# Nanobody substitutions against a TusE/DsrC/DsvC family sulfur relay protein

The target was a bacterial TusE/DsrC/DsvC family sulfur relay protein: MSESRARQVDLQLDGDGFLKTMSSWTRSMAVEVAERNGIGPLTDDHWKVIAFVRSSYQTYRTGPPVVKIARHTGLSAAQICRLFPCGVVKGAYRLAGLPRPAGCA

The starting nanobody, numbered sequentially along its chain: EVQLVESGGGLVQPGRSLTLSCAASGFSIEDSIMGWYRQAPGKQRELVAAIDDDRIRYADSVKGRFTISRDNAKNSIYLQMNSLRPEDTALYYCAAILLRGAEFIKYWGQGTQVTVSS

In silico complex, binder last:
Amino acid sequence: MSESRARQVDLQLDGDGFLKTMSSWTRSMAVEVAERNGIGPLTDDHWKVIAFVRSSYQTYRTGPPVVKIARHTGLSAAQICRLFPCGVVKGAYRLAGLPRPAGCA
Amino acid sequence: EVQLVESGGGLVQPGRSLTLSCAASGFSIEDSIMGWYRQAPGKQRELVAAIDDDRIRYADSVKGRFTISRDNAKNSIYLQMNSLRPEDTALYYCAAILLRGAEFIKYWGQGTQVTVSS
């Protein structure tokens, strides 16, 4: 969007809410993005998922599928869907500060 | 208590092979992202290979020469290093990423030295 309101989070995000530089991510950014997207207060279970998504991306350079998130966090797929009803990409990946998924490869 | 113990390092001639082992205790490697990292003198620590279940990633510099594997029964991972080059000389570390509370924490072994020299 071309809005001229200059918030710290807006300056660091692309048009779809993905962080432009992963190293700029903070927990405060995740809270603000969650607020903008109707995700409720972030619970410990939200943070487990976000932390895994960040760790997995840092290792493999791709976002993890729900089955991997469930395996490593101890949460069921149903629990994860309730935490992120907008889906893993729009929810967990965005809150974890992953860059926009590449359209190639 | 989480412990990672590397072994199998040594001095070898270029073109030779080594197998590194990492024995894990205090957790099941099935619940972790496991990896090998290396640090050459004066350089930053870099990922060599990582594994969880069916996902494997190799650094471009080792692809085709190194193979990571795991043995769940022995709670261990391995790094088969073939066609070794002098630039592979480094301290090699085993690492595990584990859930602790609501955080994922990376644990490191003490490292095993690999030196590739004539």

All structures and changes in binding described here were computed, and none was observed in an experiment.

1. With binder Asp52 changed to Met, Ile97 to Tyr and Ala102 to Val, predicted affinity probably stayed level with the start, which remained the working design. Met52 gave up a salt bridge to target Lys68, kept its contacts with Tyr60, and packed against the target's Phe52 and His72. In CDR3, two marginal positions became engaged: Tyr97 reached target Ser55 and Gln58, and Val102 met target Asp44, Trp47 and Lys48. The added packing may have offset the lost charge pair.

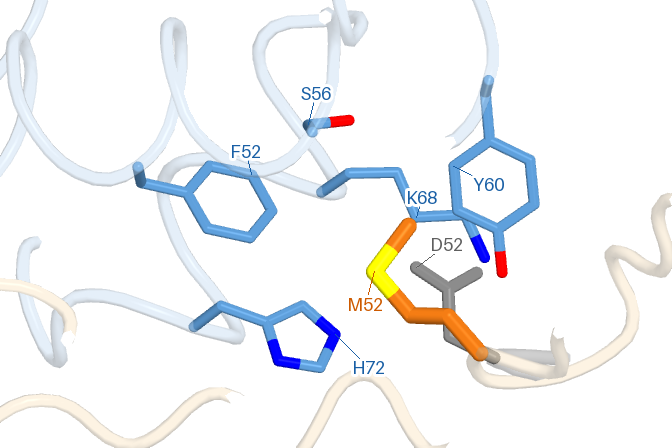
Binder Asp52 to Met, with the old side chain gray, the new one orange, and target Phe52, Tyr60, Lys68 and His72 blue. Here and below, any dashes link polar atoms that lie close in one sampled model; the description keeps to bonds found in a majority of the models.

2. The candidate carrying Arg57 to Gln, Ile97 to Thr and Gly101 to Asp was predicted to be affinity-lowering. In CDR2, Arg57 had lain against target Tyr60 and hydrogen-bonded to the Thr59 backbone, while the two CDR3 residues had only grazed the target. The candidate could not be placed reliably, so the responsible substitution remained unclear.

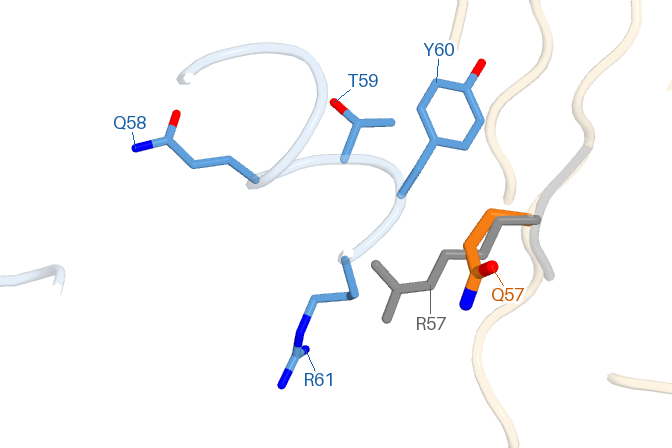
Binder Arg57 to Gln beside target Gln58, Thr59, Tyr60 and Arg61.

3. With Ile51 to Asn, Arg57 to Glu and Leu99 to Asn, modelled binding weakened, and no dependable complex emerged. Binder Ile51 had hardly met the target, and Glu57 might have suited the nearby target Arg61. Leu99 in CDR3, however, had rested on target Lys48 and Thr73, where a polar amide may have been a poor replacement for hydrocarbon.

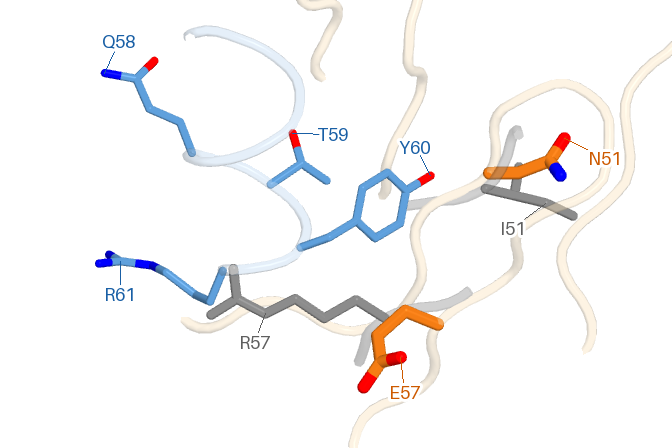
Binder Arg57 to Glu and Ile51 to Asn, with target Thr59, Tyr60 and Arg61.

4. Changing Glu30 to Ser, Asp52 to His and Ala102 to Val probably took predicted affinity below the working design's. Binder Glu30 had held target Arg71 through a backbone hydrogen bond, which serine could in principle keep. His52 put a ring in place of the small acid beside target Tyr60 and Lys68 and may have fitted badly, though the model was too uncertain to show it.

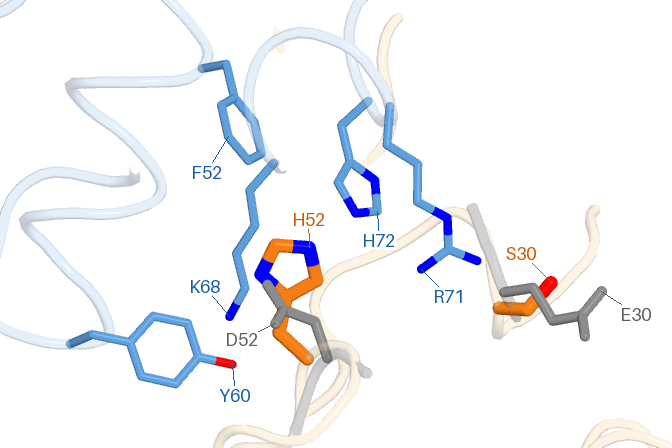
Binder Asp52 to His and Glu30 to Ser, with target Tyr60, Lys68, Arg71 and His72.

5. The combination of Glu30 to Ile, Asp52 to His and Arg57 to Lys was computed to lower affinity. Lysine kept the charge of binder Arg57 but lacked the flat guanidinium group that can lie against a ring such as target Tyr60. No clear binding geometry was found. Both candidates with His52 had now fallen behind, although both also altered binder position 30.

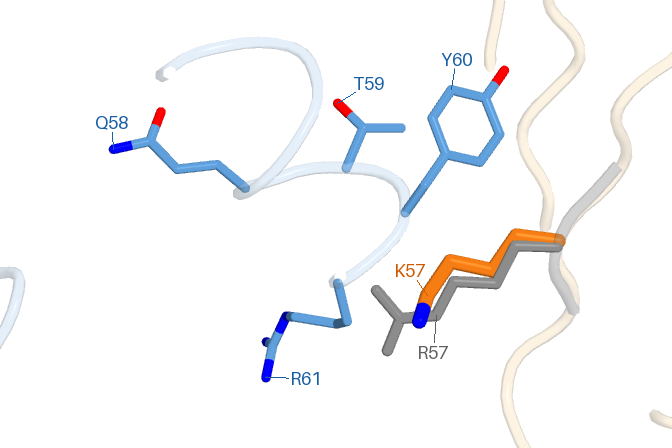
Binder Arg57 to Lys, laid onto the earlier design's pose, near target Thr59, Tyr60 and Arg61.

6. With Asp53 to Glu and Arg57 to Asp, predicted binding held steady, and the working design was unchanged. The longer Glu53 kept the salt bridges to target Lys68 and Arg71 and also reached His72. Binder Asp57 still lay against target Tyr60, losing the hydrogen bond to Thr59 but ending the like-charge encounter with Arg61. Gains and losses may have cancelled, and Arg57 appeared dispensable in this setting.

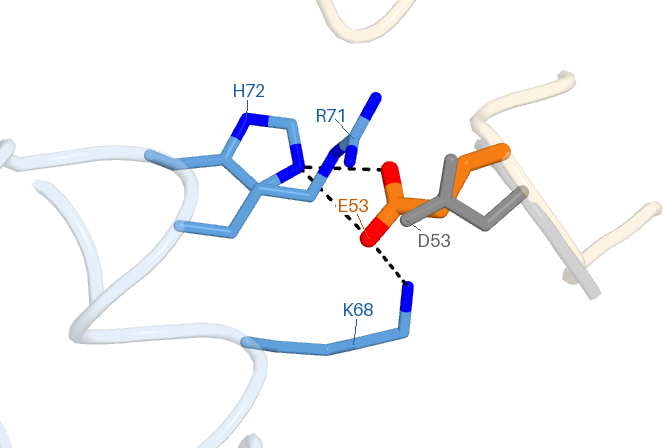
Binder Asp53 to Glu with target Lys68, Arg71 and His72.

7. The expected affinity of the candidate with Asp52 to Asn, Asp53 to Phe and Arg55 to Lys probably sank below the working design's. It removed two CDR2 acids that had paired with target Lys68, one also with Arg71, along with the arginine that had contacted target Ser56 and Tyr60. Poorer charge complementarity was a plausible cause, but there was no trustworthy structure to check.

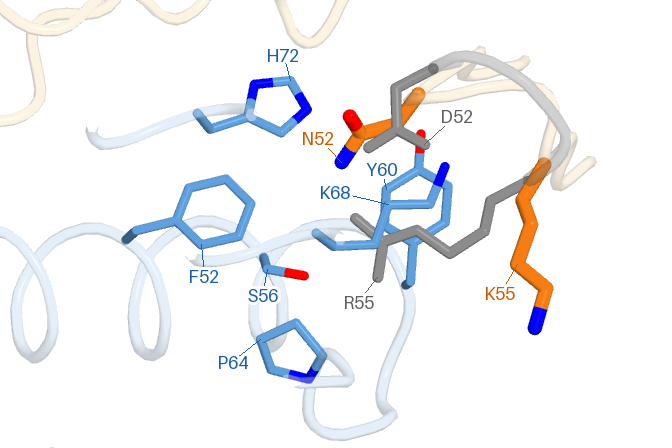
Binder Asp52 to Asn and Arg55 to Lys, laid onto the earlier design's pose, with target Ser56, Tyr60 and Lys68.

8. Arg55 to Lys, Leu99 to Ile and Gly101 to Thr were together classed as affinity-lowering in the prediction. The new contacts could not be resolved. Lysine may not have reproduced arginine's hydrogen bond to target Ser56, and two beta-branched residues could have constrained CDR3 where it passed target Lys48.

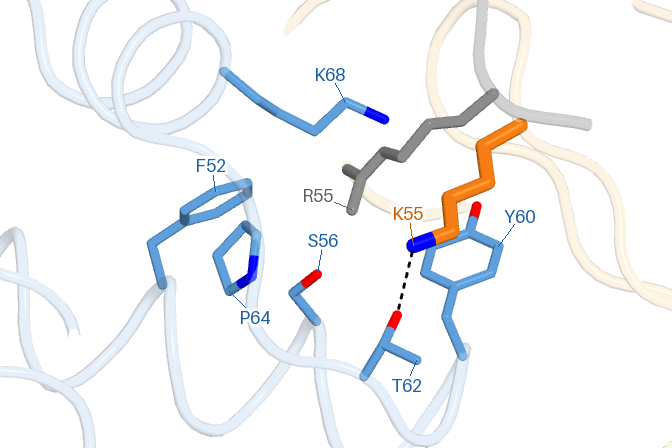
Binder Arg55 to Lys among target Ser56, Tyr60, Thr62 and Pro64.

9. With Asp31 to Asn and Ile33 to Phe, both in CDR1, computed binding weakened. Asp31 had made a backbone hydrogen bond to target His72, and Ile33 had nestled among target Phe52, Ser56, Thr59 and Tyr60. A phenyl ring may have been too large for that space, though the candidate found no settled position and the lost charge could also have mattered.

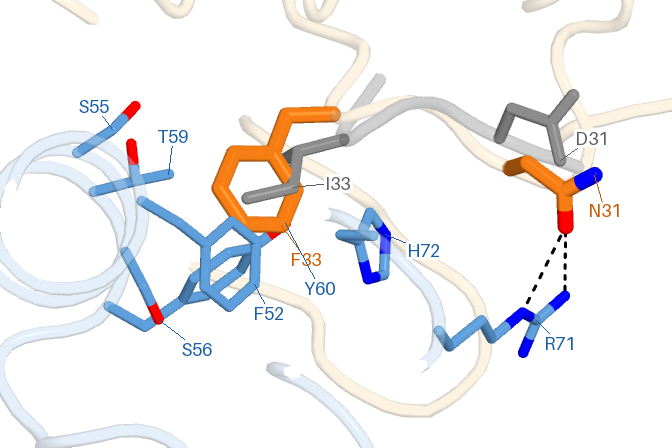
Binder Ile33 to Phe and Asp31 to Asn, with target Phe52, Ser56, Tyr60 and His72.

10. After Ile33 to Leu and Arg55 to Lys, predicted affinity probably dropped below the working design's, again without a reliable complex. Leucine has isoleucine's volume but branches differently, so the site between target Phe52 and Tyr60 may have been sensitive to shape. Binder Lys55, present in two earlier weaker candidates, was an equally good suspect.

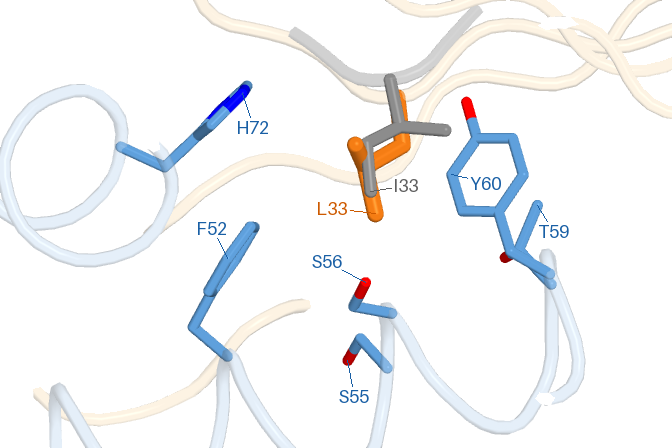
Binder Ile33 to Leu with target Phe52, Ser56, Thr59 and Tyr60.

11. The pairing of Gly101 to Arg with Phe104 to Tyr was predicted to reduce affinity. Binder Phe104 had sat against target Ala51, Phe52, His72 and Thr73, perhaps leaving no room for a hydroxyl. Arg101 added a positive charge where glycine had brushed target Lys48. With the candidate's placement uncertain, neither explanation could be preferred.

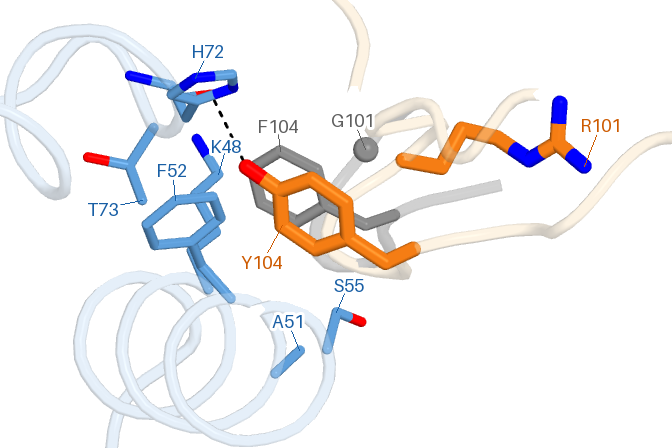
Binder Phe104 to Tyr and Gly101 to Arg, with target Lys48, Ala51, Phe52 and His72.

12. With Glu30 to Lys and Glu103 to Asp, predicted binding improved greatly, and this candidate became the working design. The contacts did little to explain so large a gain. Lys30 kept the same backbone hydrogen bond to target Arg71, and Asp103, like the glutamate, only skimmed target Arg27 and Ala51. Elsewhere, binder Asp53 added packing against target Arg71.

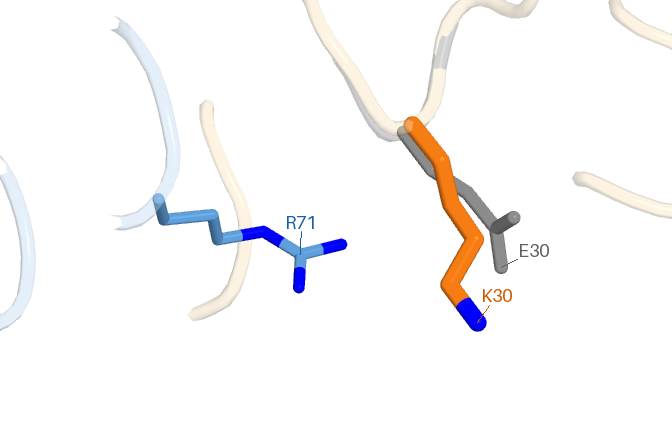
Binder Glu30 to Lys beside target Arg71.

13. The modelled affinity of the candidate with Asp53 to Trp, Arg57 to Ser and Ala102 to Arg probably fell far below the new working design's. Tryptophan could not replace the salt bridges to target Lys68 and Arg71, and serine offered less surface to Tyr60. Binder Arg102 might have paired with target Asp44, which alanine had touched, but could also have been crowded or repelled near Lys48. No credible complex was available to separate these effects.

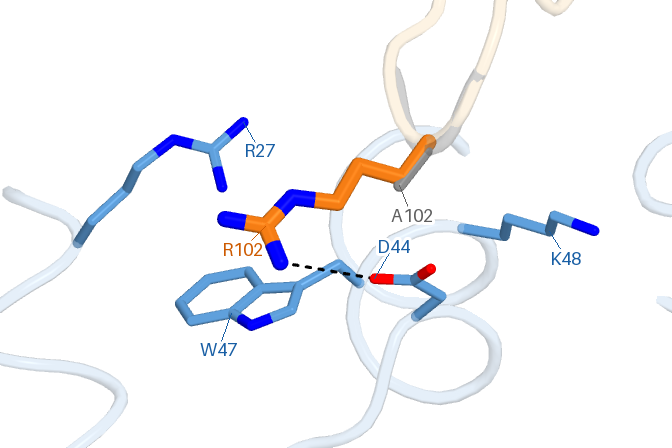
Binder Ala102 to Arg with target Arg27, Asp44, Trp47 and Lys48.

14. The set of Ile33 to Lys, Ala50 to Ile and Arg57 to His was computed to be strongly affinity-lowering. All three original residues had leaned on target Tyr60. Putting a charge at the hydrophobic binder position 33 while enlarging position 50 may have spoiled the seat for that ring, although the resulting arrangement could not be defined.

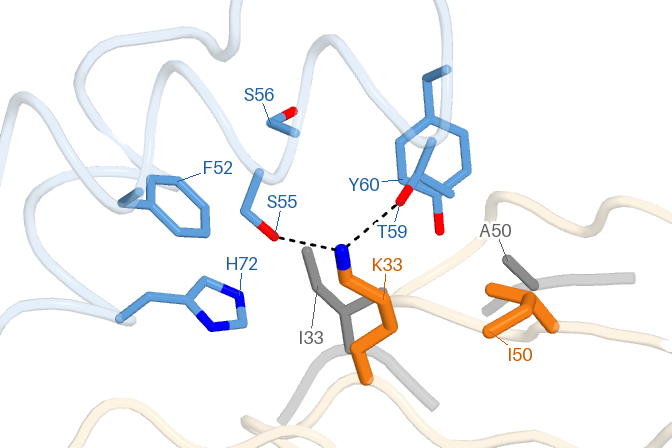
Binder Ile33 to Lys and Ala50 to Ile, with target Phe52, Ser56 and Tyr60.

15. With Lys30 back to Glu and Phe104 to Ser, predicted binding weakened. Glu30 only grazed target Arg71, where lysine had made a backbone hydrogen bond. Ser104 kept contact with target Ala51 and hydrogen-bonded to Ser55, but surrendered the ring's packing against Phe52, His72 and Thr73. Binder Leu99 picked up target Ala51 and Phe52, while binder Asp52 lost its salt bridge to target Lys68. Neither substitution could be blamed alone.

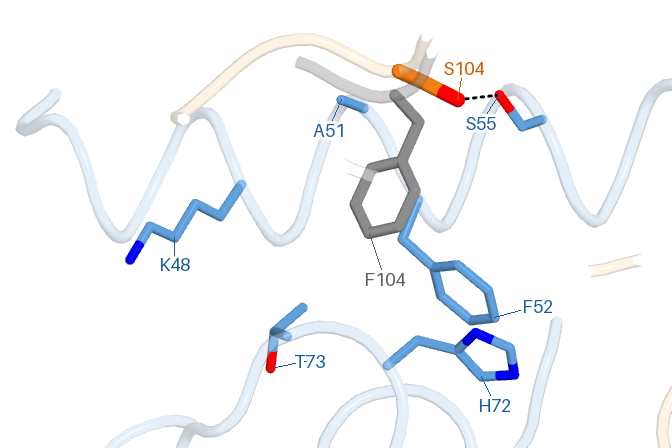
Binder Phe104 to Ser with target Ala51, Phe52, Ser55, His72 and Thr73.

16. For Ser32 to Gly, Asp53 to Phe and Asp103 to Asn, computed affinity probably ended below the working design's. Binder position 32 stayed at the fringe of target His72, and Asn103 gained a hydrogen bond to target Arg27. Phe53, however, lost the salt bridges to target Lys68 and Arg71 and made almost no contact in return. An aromatic side chain seemed a poor match for that basic patch.

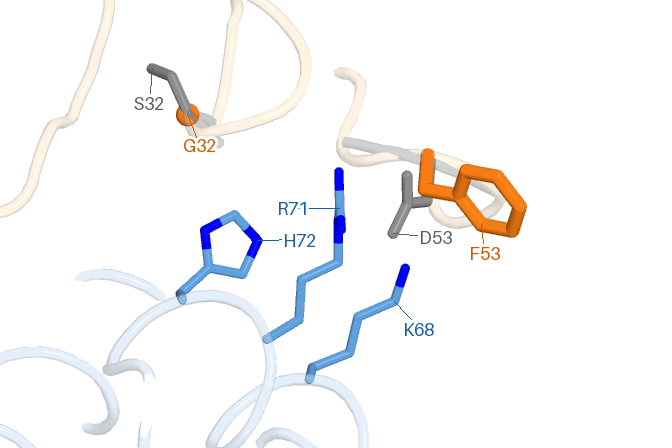
Binder Asp53 to Phe and Ser32 to Gly, with target Lys68, Arg71 and His72.

17. The candidate with Lys30 to Glu, Arg55 to Ile and Ala102 to Val was predicted to be affinity-enhancing and became the working design. Glu30 made no steady contact. Ile55 lost the hydrogen bond to target Ser56 but gained a backbone one to Tyr60, and packed against Lys68 without arginine's like charge. Val102 extended alanine's contact with target Asp44 to Trp47 and Lys48. Binder Asp103 gained a salt bridge to target Arg27, while binder Asp53 lost one to target Lys68. Closer CDR3 contact and reduced repulsion may both have contributed.

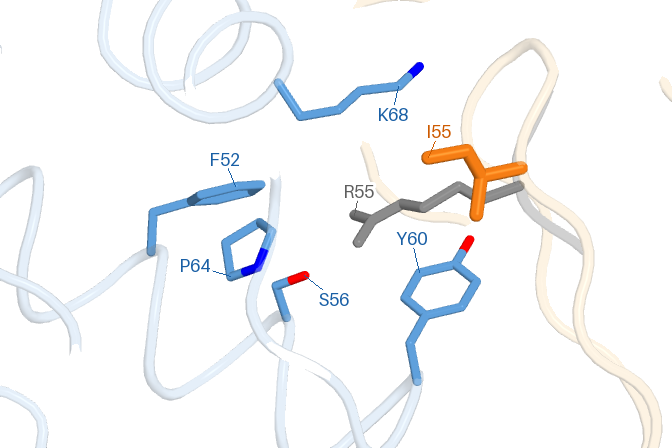
Binder Arg55 to Ile with target Ser56, Tyr60, Pro64 and Lys68.

18. With Ser32 to Ala, Ile55 back to Arg and Phe104 to Ser, predicted binding improved, and all three were kept. Ala32 remained peripheral to target His72. Arg55 exchanged isoleucine's contact with target Lys68 for packing against Pro64 and hydrogen bonds to Ser56, Thr62 and the Gly63 backbone. Ser104 again traded aromatic packing for a hydrogen bond to target Ser55. Binder Asp31 gained a salt bridge to target Arg71 as binder Asp52 and Asp53 lost their charge pairs. Arginine's hold on the target loop may have helped, but Ser104 had earlier appeared in a weaker candidate and Ile55 in a better one, so their effects seemed to depend on context.

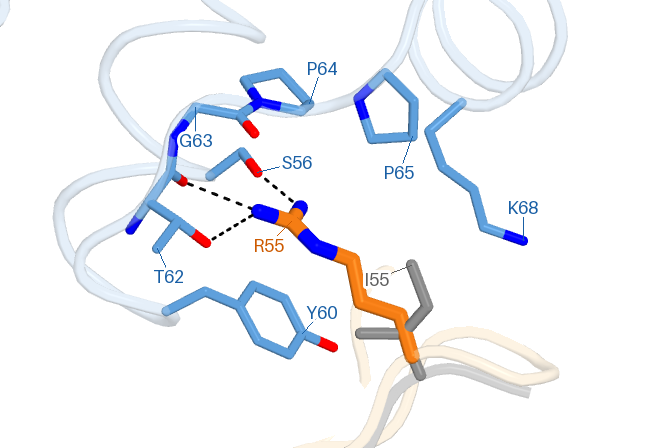
Binder Ile55 to Arg with target Ser56, Tyr60, Thr62, Gly63 and Pro64.

Candidate 18 ranked best overall and was predicted to bind far better than the start. Its net substitutions were Ser32 to Ala, Ala102 to Val, Glu103 to Asp and Phe104 to Ser.

Its sequence: EVQLVESGGGLVQPGRSLTLSCAASGFSIEDAIMGWYRQAPGKQRELVAAIDDDRIRYADSVKGRFTISRDNAKNSIYLQMNSLRPEDTALYYCAAILLRGVDSIKYWGQGTQVTVSS

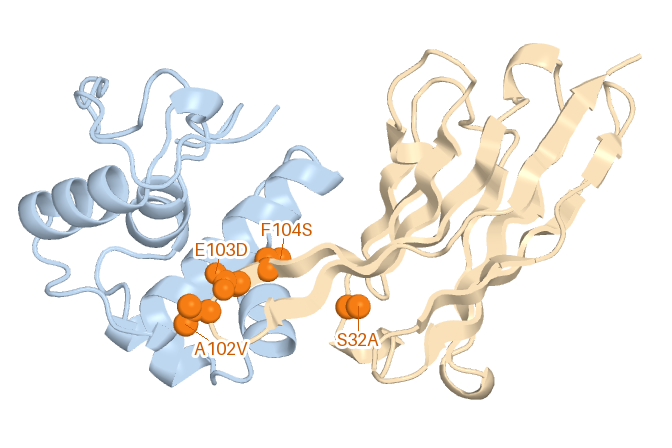
The whole final complex, with the target pale blue, the binder pale orange and the side chains that differ from the start as orange spheres.

No substitution was tested alone, so the target's preferences had to be inferred from combinations. The predictions favored a close fit around target Tyr60, built from isoleucine at binder position 33, a small alanine at 50, and the side chains at 55 and 57. Arginine at 55 could also hydrogen-bond along the adjoining target loop, though isoleucine was workable, and position 57 accepted arginine or, in one combination, aspartate. Facing target Lys68, Arg71 and His72, they favored acids at binder positions 31 and 52 to 54, with Asp31 and Asp54 supplying the final salt bridges there.

In CDR3, they favored aliphatic Leu99 and Val102 against the target's helical surface around Lys48, aspartate at binder position 103 near target Arg27, and at 104 either phenylalanine for packing or, in the final setting, serine for a hydrogen bond. They disfavored combinations that replaced binder Ile33 or Leu99, put histidine at 52, an aromatic ring at 53 or lysine at 55, or added a side chain at Gly101.